A nanobody against a Xenorhabdus bacteriophage protein

The only tryptophan in the target, a bacteriophage protein from Xenorhabdus, sits in a loop beside a helical patch of oily and acidic side chains. The binder addressing this site is a 125-residue nanobody. All structures and changes in binding described here come from a computer model's assessment of each interface, with nothing measured.

Target sequence: MINERLIFTETELSEFNDLMINSFLAQKLNLPLSGNARIWFAGEVDVQLKDGTKFDFNDPNIALPLIVKNKINIDHRESIKVGALASLSGFQHISAVDKAPVRAAMKVLLMMDRIEL

Starting nanobody: QVQLVESGGGLVQAGGSLRLACIASGRTSSIRSMAWFRQAPGKEREFVAAIVLKYDFPYYGESVKGRFTISRDNAKNTVYLQMNRLKPEDTAVYFCAADIKSLNTGTEPSDYDFWGQGTQVTVSS

Computed backbone of the complex, before any changes:
Amino acid sequence: MINERLIFTETELSEFNDLMINSFLAQKLNLPLSGNARIWFAGEVDVQLKDGTKFDFNDPNIALPLIVKNKINIDHRESIKVGALASLSGFQHISAVDKAPVRAAMKVLLMMDRIEL
Amino acid sequence: QVQLVESGGGLVQAGGSLRLACIASGRTSSIRSMAWFRQAPGKEREFVAAIVLKYDFPYYGESVKGRFTISRDNAKNTVYLQMNRLKPEDTAVYFCAADIKSLNTGTEPSDYDFWGQGTQVTVSS
Repeated sequence: MINERLIFTETELSEFNDLMINSFLAQKLNLPLSGNARIWFAGEVDVQLKDGTKFDFNDPNIALPLIVKNKINIDHRESIKVGALASLSGFQHISAVDKAPVRAAMKVLLMMDRIEL
Repeated sequence: QVQLVESGGGLVQAGGSLRLACIASGRTSSIRSMAWFRQAPGKEREFVAAIVLKYDFPYYGESVKGRFTISRDNAKNTVYLQMNRLKPEDTAVYFCAADIKSLNTGTEPSDYDFWGQGTQVTVSS
């Protein structure tokens, strides 16, 4: 499947590992990737930018601005025994559940039409 | 049941290019990833490149970084390996492999269920 808008369903995102999440987020944000944008290396989780810095949503300095800027809710309601529900503010049908609360939020970003940094 | 047939191997001078193709047949809708491995004489099979078909997500071994490109035909049954700036150490039998189980971005031969017969690539000095 070719996804030129980089919009994924929750079912698709449940198949992603962190490398795929980081890679598609960097592409969706149109970040200046090191090398060819479609060259990913086995064994790495992060994505390297042209300035030598790394993009990895597991870094709170990367993830928190994204969550705040894009108005992502993170809900630790008791019915979710492990992890959290993330959702787009005002559009609760755009949501994901994950054991890692931040990964749930990143998945919501990959379900949205556009995201901002 | 999946059958894989490689083509495009041959003799090339160092610095040259080759393009390998792998044509899948049989139950191709079950294939999640396709990969290239290579085996030089006396060595174990080495991961070269793979592509997760559903998401068009390519990934590469360190030794071919920036020189090789994996891609697929829009028809979904053929995967290519474009090999540029070839070196004598790229000399090997190149095998196509397919995985029907998971999206683990696998790099070990045991991660792949079906294999082609291989095609020889020889890079001369």

Numbering runs sequentially along each chain, without an antibody scheme. At the start, the nanobody's CDR2 loop lays Y55 and F57 against the helical patch, while framework Y60 forms backbone hydrogen bonds with target W40 and A42. Substitutions are always in the nanobody and are made on the current lead, the best design so far.

Trial 1. What does N104R in CDR3 do?

Result: Predicted affinity is about the same. Neither asparagine nor arginine keeps a steady hold on the target here. Nanobody D56 gains a backbone hydrogen bond to target R38, without evident benefit, and the starting design remains the lead.

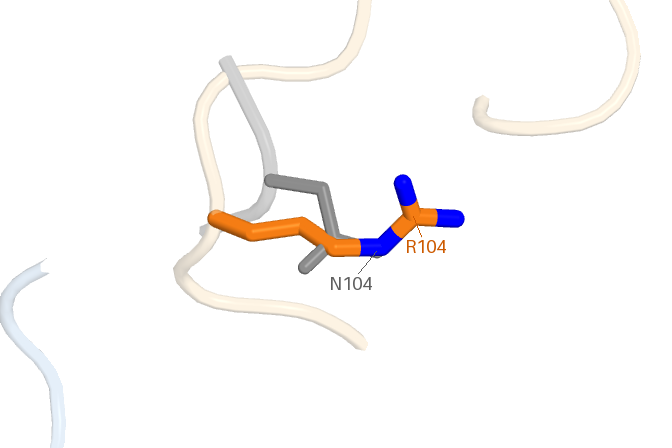
N104R has no target residue near enough to draw; close-ups show old side chains in gray, new ones in orange and target residues in blue. Only one of the repeated predictions is pictured each time, with dashes for its possible hydrogen bonds; the text counts only contacts that most of the models share.

Trial 2. How does P58A+Y59D in CDR2 fare?

Result: The variant is a far poorer predicted binder, with no reliable placement on the target. P58 rested against target R38 and Y59 against target W40. Losing both rings and putting a charge beside the tryptophan could be costly, but their effects cannot be separated.

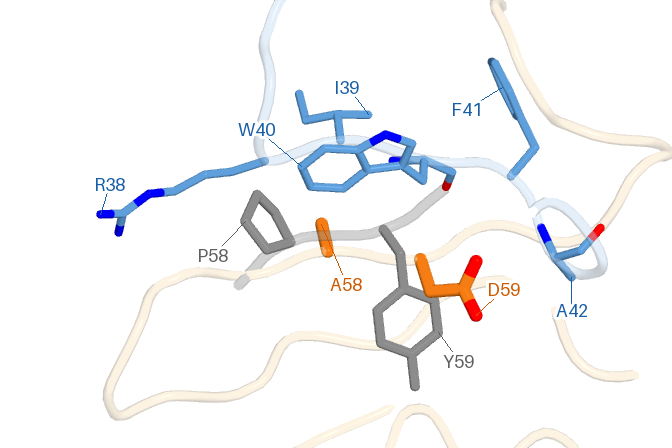
P58A+Y59D beside target residues R38 to A42.

Trial 3. What follows from R32K+K54R+T105I, one substitution in each CDR?

Result: Predicted affinity is lower, and the binding position becomes uncertain. R32 had no steady contact. K54 made a salt bridge with target E15 and a backbone hydrogen bond with target M1, while T105 hydrogen-bonded to target N17. Arginine changes the reach of the charge and isoleucine removes a hydroxyl, so either might contribute.

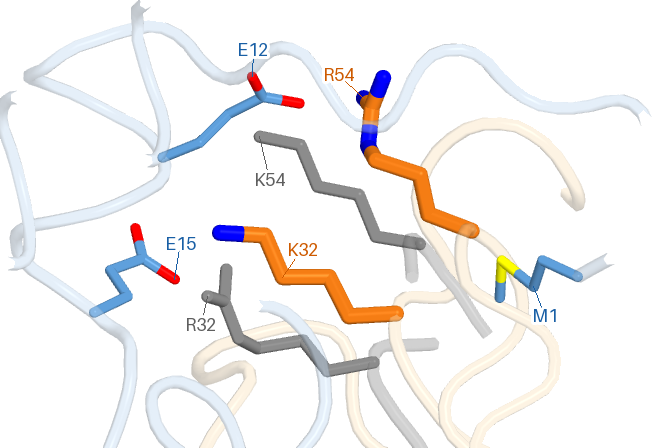
K54R and R32K, with target M1, E12 and E15.

Trial 4. What about K54Y alone?

Result: Predicted affinity is much lower, and the model finds no convincing complex. Tyrosine cannot reproduce the lysine's salt bridge with target E15. This acidic edge probably favors a flexible, positive side chain over a bulky neutral ring.

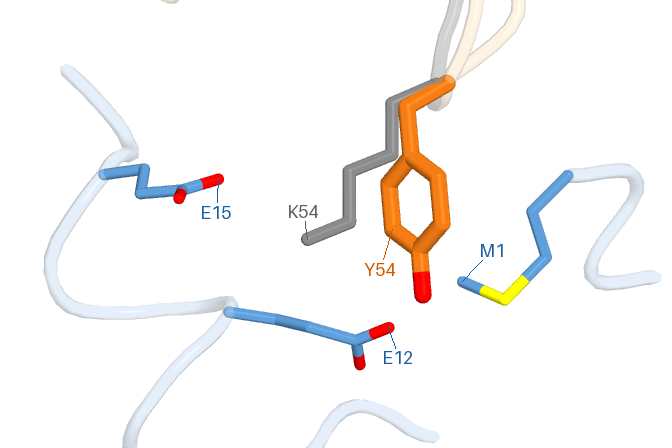
K54Y overlaid on the lead's pose, near target M1, E12 and E15.

Trial 5. What is the effect of Y55L+F57Y in CDR2?

Result: This is a much poorer predicted binder, lacking a dependable pose. Y55 nestled among target F8, E12, F16, M20 and F24 and hydrogen-bonded to E15. F57 lay against target L19, M20, S23, F24 and W40. Leucine gives up the first ring and its hydroxyl, while tyrosine adds a polar group in oily surroundings, and either could spoil the fit.

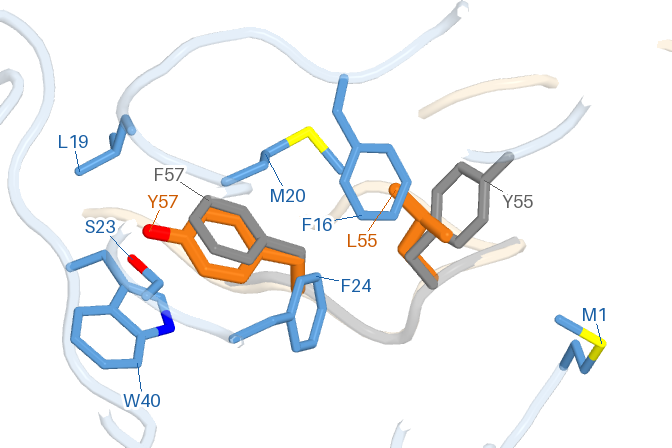
Y55L+F57Y overlaid on the lead's pose, with target F16, L19, M20, F24 and W40.

Trial 6. How does K54G+Y55F+F57W compare?

Result: Predicted affinity falls sharply, and no trustworthy pose emerges. Positions 55 and 57 stay aromatic, but one loses its hydroxyl and the other grows. Glycine also removes the salt bridge to target E15, so the rings cannot be judged on their own.

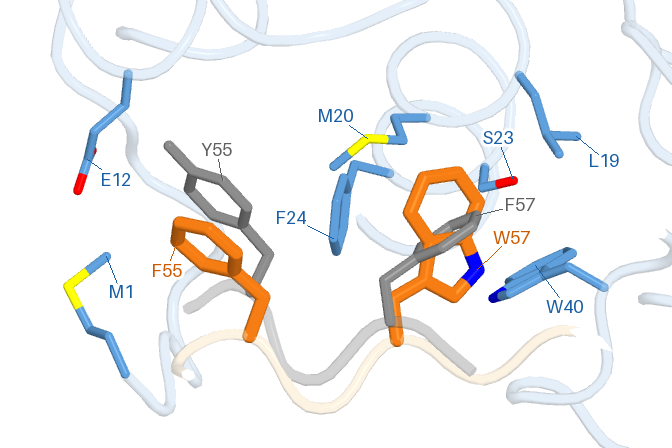
Y55F and F57W overlaid on the lead's pose, among target L19, M20, F24 and W40.

Trial 7. What happens with T105M in CDR3?

Result: The variant is a better predicted binder and becomes the current lead. Threonine's hydrogen bond to target N17 gives way to methionine lying against target N17 and M20. A long, flexible, nonpolar chain plausibly suits this edge of the oily patch.

The pose also shifts. Nanobody Y60 gains contact with target F41, Y55 leaves target F24, and K54 now pairs with target E12. Framework E62 comes close to target E44, a like charge.

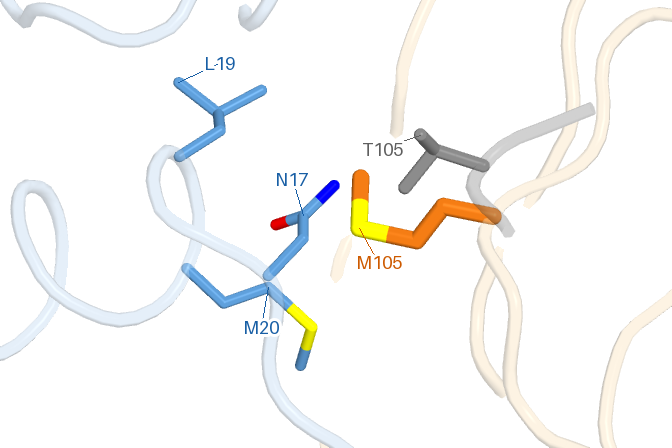
T105M beside target N17, L19 and M20.

Trial 8. What does Y59N do on its own?

Result: Predicted affinity is lower. In the current lead Y59 only grazes target W40 and A42, and asparagine is similarly loose there, also brushing L19 and F41. Nanobody E62 and T107 gain contacts with target F41 and A42, respectively. However, Y55 loses target E12 and its hydrogen bond to E15, and Y60 loses target F41. The ring at 59 may help seat its neighbors.

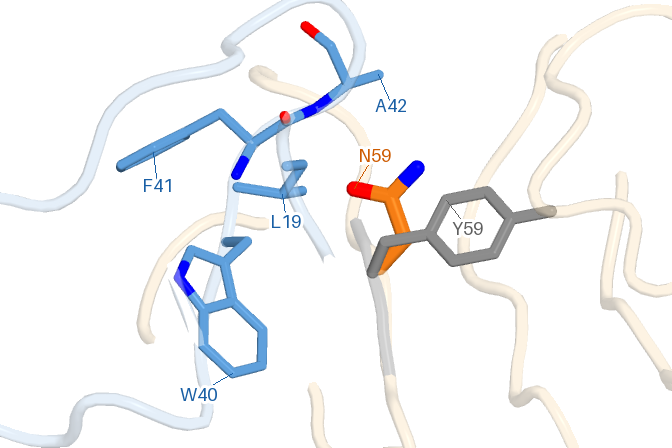
Y59N with target L19, W40, F41 and A42.

Trial 9. How does K54R+Y55D+P58Y turn out?

Result: It is a far poorer predicted binder, with no settled placement. K54 was paired with target E12, P58 lay on target W40, and Y55 filled the oily patch. A short, negative aspartate near target E12 and E15 is the likeliest problem, though it is not tested alone.

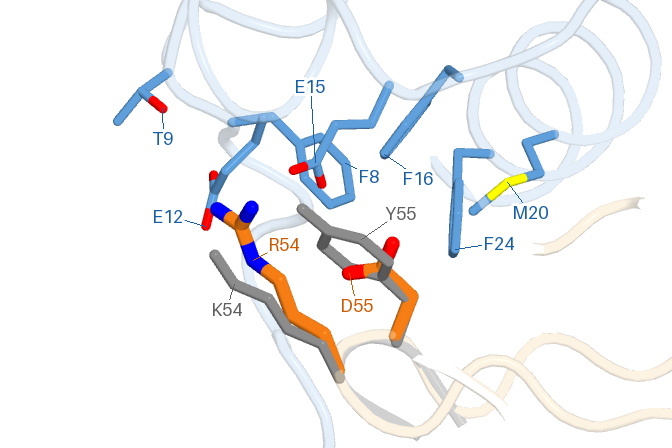
K54R and Y55D overlaid on the lead's pose, with target F8, E12, E15, F16 and M20.

Trial 10. What comes of Y55L+Y59S+L103F?

Result: Predicted affinity is far lower, and the pose is unresolved. The nanobody loses Y55's ring and its hydrogen bond to target E15, along with Y59's ring near target W40. Phenylalanine adds bulk in CDR3, where L103 touched target E15. Any of these could contribute.

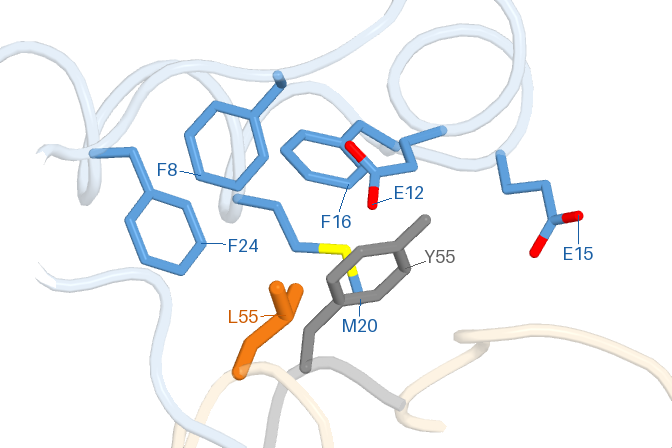
Y55L among target F8, E12, E15, F16, M20 and F24.

Trial 11. What is the outcome of P58H+Y59H+T107I?

Result: Predicted affinity hardly moves, so the current lead stays. H58 forms backbone hydrogen bonds with target R38 and W40 and touches I39. H59 lies against target W40, F41 and A42 and hydrogen-bonds to the A42 backbone. In CDR3, I107 gives up threonine's faint contact with target A42.

Nanobody Y55 gains target F24 and a backbone bond to R38, F57 also reaches R38, and E62 leaves target E44. Yet Y55 again loses target E12 and its bond to E15, which may offset the gains.

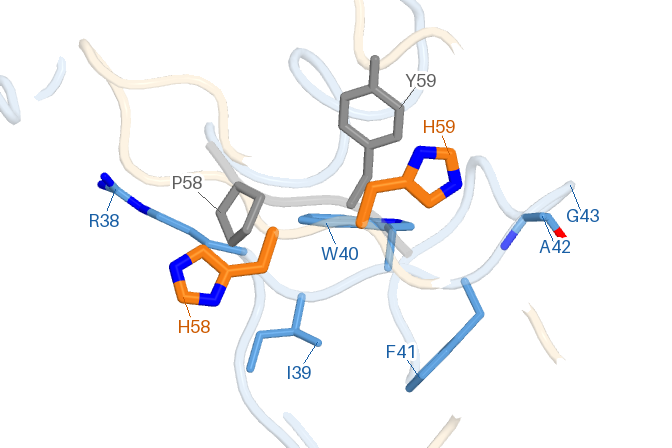
P58H and Y59H along target residues R38 to G43.

Trial 12. How does Y55A+L103F perform?

Result: The pair makes a much poorer predicted binder that the model cannot place reliably. Alanine would leave a gap against target F8, F16 and M20 and cannot supply the side-chain hydrogen bond to E15. L103F, beside target E15, may share responsibility.

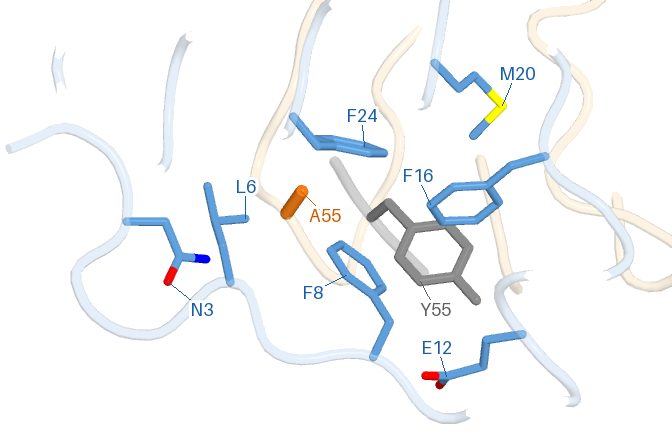
Y55A with target F8, E12, F16, M20 and F24.

Trial 13. What does P58Y+L103S+N104R bring?

Result: Predicted affinity is higher, and all three substitutions enter the current lead. Y58 only skims target R38 and I39, whereas proline rested on W40. S103 trades leucine's packing against target E15 for a backbone hydrogen bond to it. R104 now reaches the target, lying against E15 and hydrogen-bonding to the S14 backbone, and M105 extends to target L19.

The smaller residue at 103 may let CDR3 settle against the helix. N104R alone made no difference in the starting design, so any benefit from it seems to depend on context.

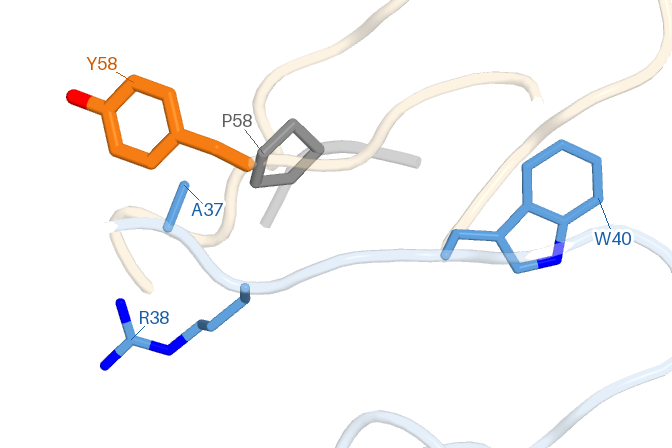
P58Y near target A37, R38 and W40.

Trial 14. What happens with V52I+G106Q?

Result: The variant is a better predicted binder and takes over as the current lead. In CDR2, isoleucine reaches target M20, which the shorter valine did not steadily touch. Position 106 in CDR3 has no lasting contact before or after. Added nonpolar packing is the visible explanation, but glutamine could also affect the loop's shape.

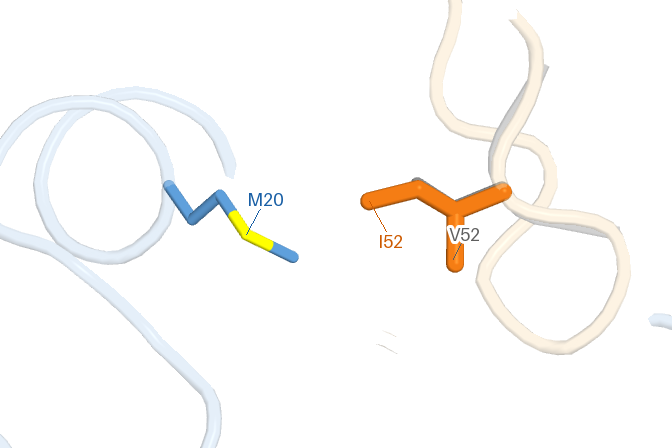
V52I next to target M20.

Trial 15. What does R32K in CDR1 do alone?

Result: Predicted affinity is essentially unchanged, and the substitution is not kept. Neither side chain steadily contacts the target. This suggests that the loss in trial 3 came from K54R, T105I or both, although the background differs.

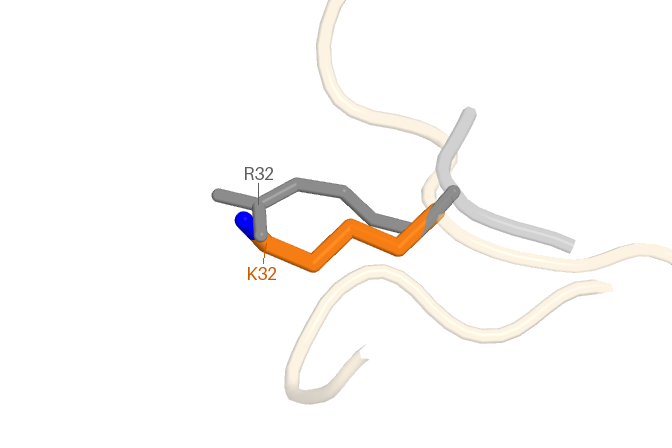
R32K, with no target residue close enough to draw.

The best design overall is the lead from trial 14, carrying V52I+P58Y+L103S+N104R+T105M+G106Q. It is a far better predicted binder than the starting nanobody, and its interface is modelled with confidence.

Final nanobody: QVQLVESGGGLVQAGGSLRLACIASGRTSSIRSMAWFRQAPGKEREFVAAIILKYDFYYYGESVKGRFTISRDNAKNTVYLQMNRLKPEDTAVYFCAADIKSSRMQTEPSDYDFWGQGTQVTVSS

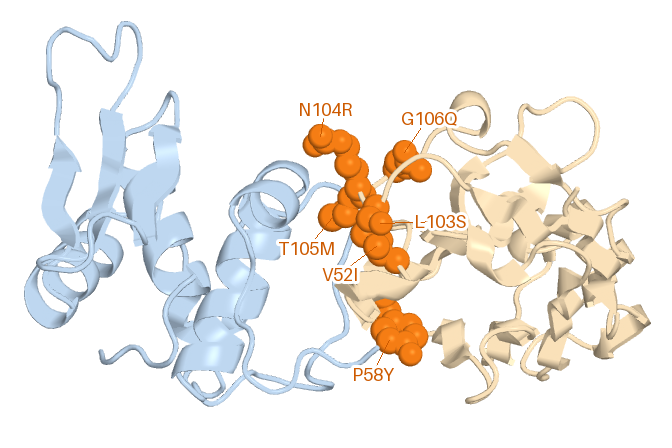
The final complex, with the target in pale blue, the nanobody in pale orange and side chains that differ from the start as orange spheres.

The predictions favor nonpolar coverage around target M20, supplied by nanobody I52, Y55, F57 and M105. They favor keeping tyrosine at 55, where it both packs and hydrogen-bonds to target E15, and phenylalanine at 57, which spans the helix and target W40. Every variant altering either ring has much lower predicted affinity, though each carries other substitutions too.

Along the acidic edge, the predictions favor lysine at 54 for target E12 and, as tested together with Y58, serine at 103 and arginine at 104 beside target E15. At the tryptophan loop, a ring at 59 appears useful. Framework Y60 and K65 also contact this loop but are never varied.

The changes to avoid, on these predictions, are swapping K54 for a neutral ring, shrinking Y55 or making it acidic, and putting a small polar residue at 59.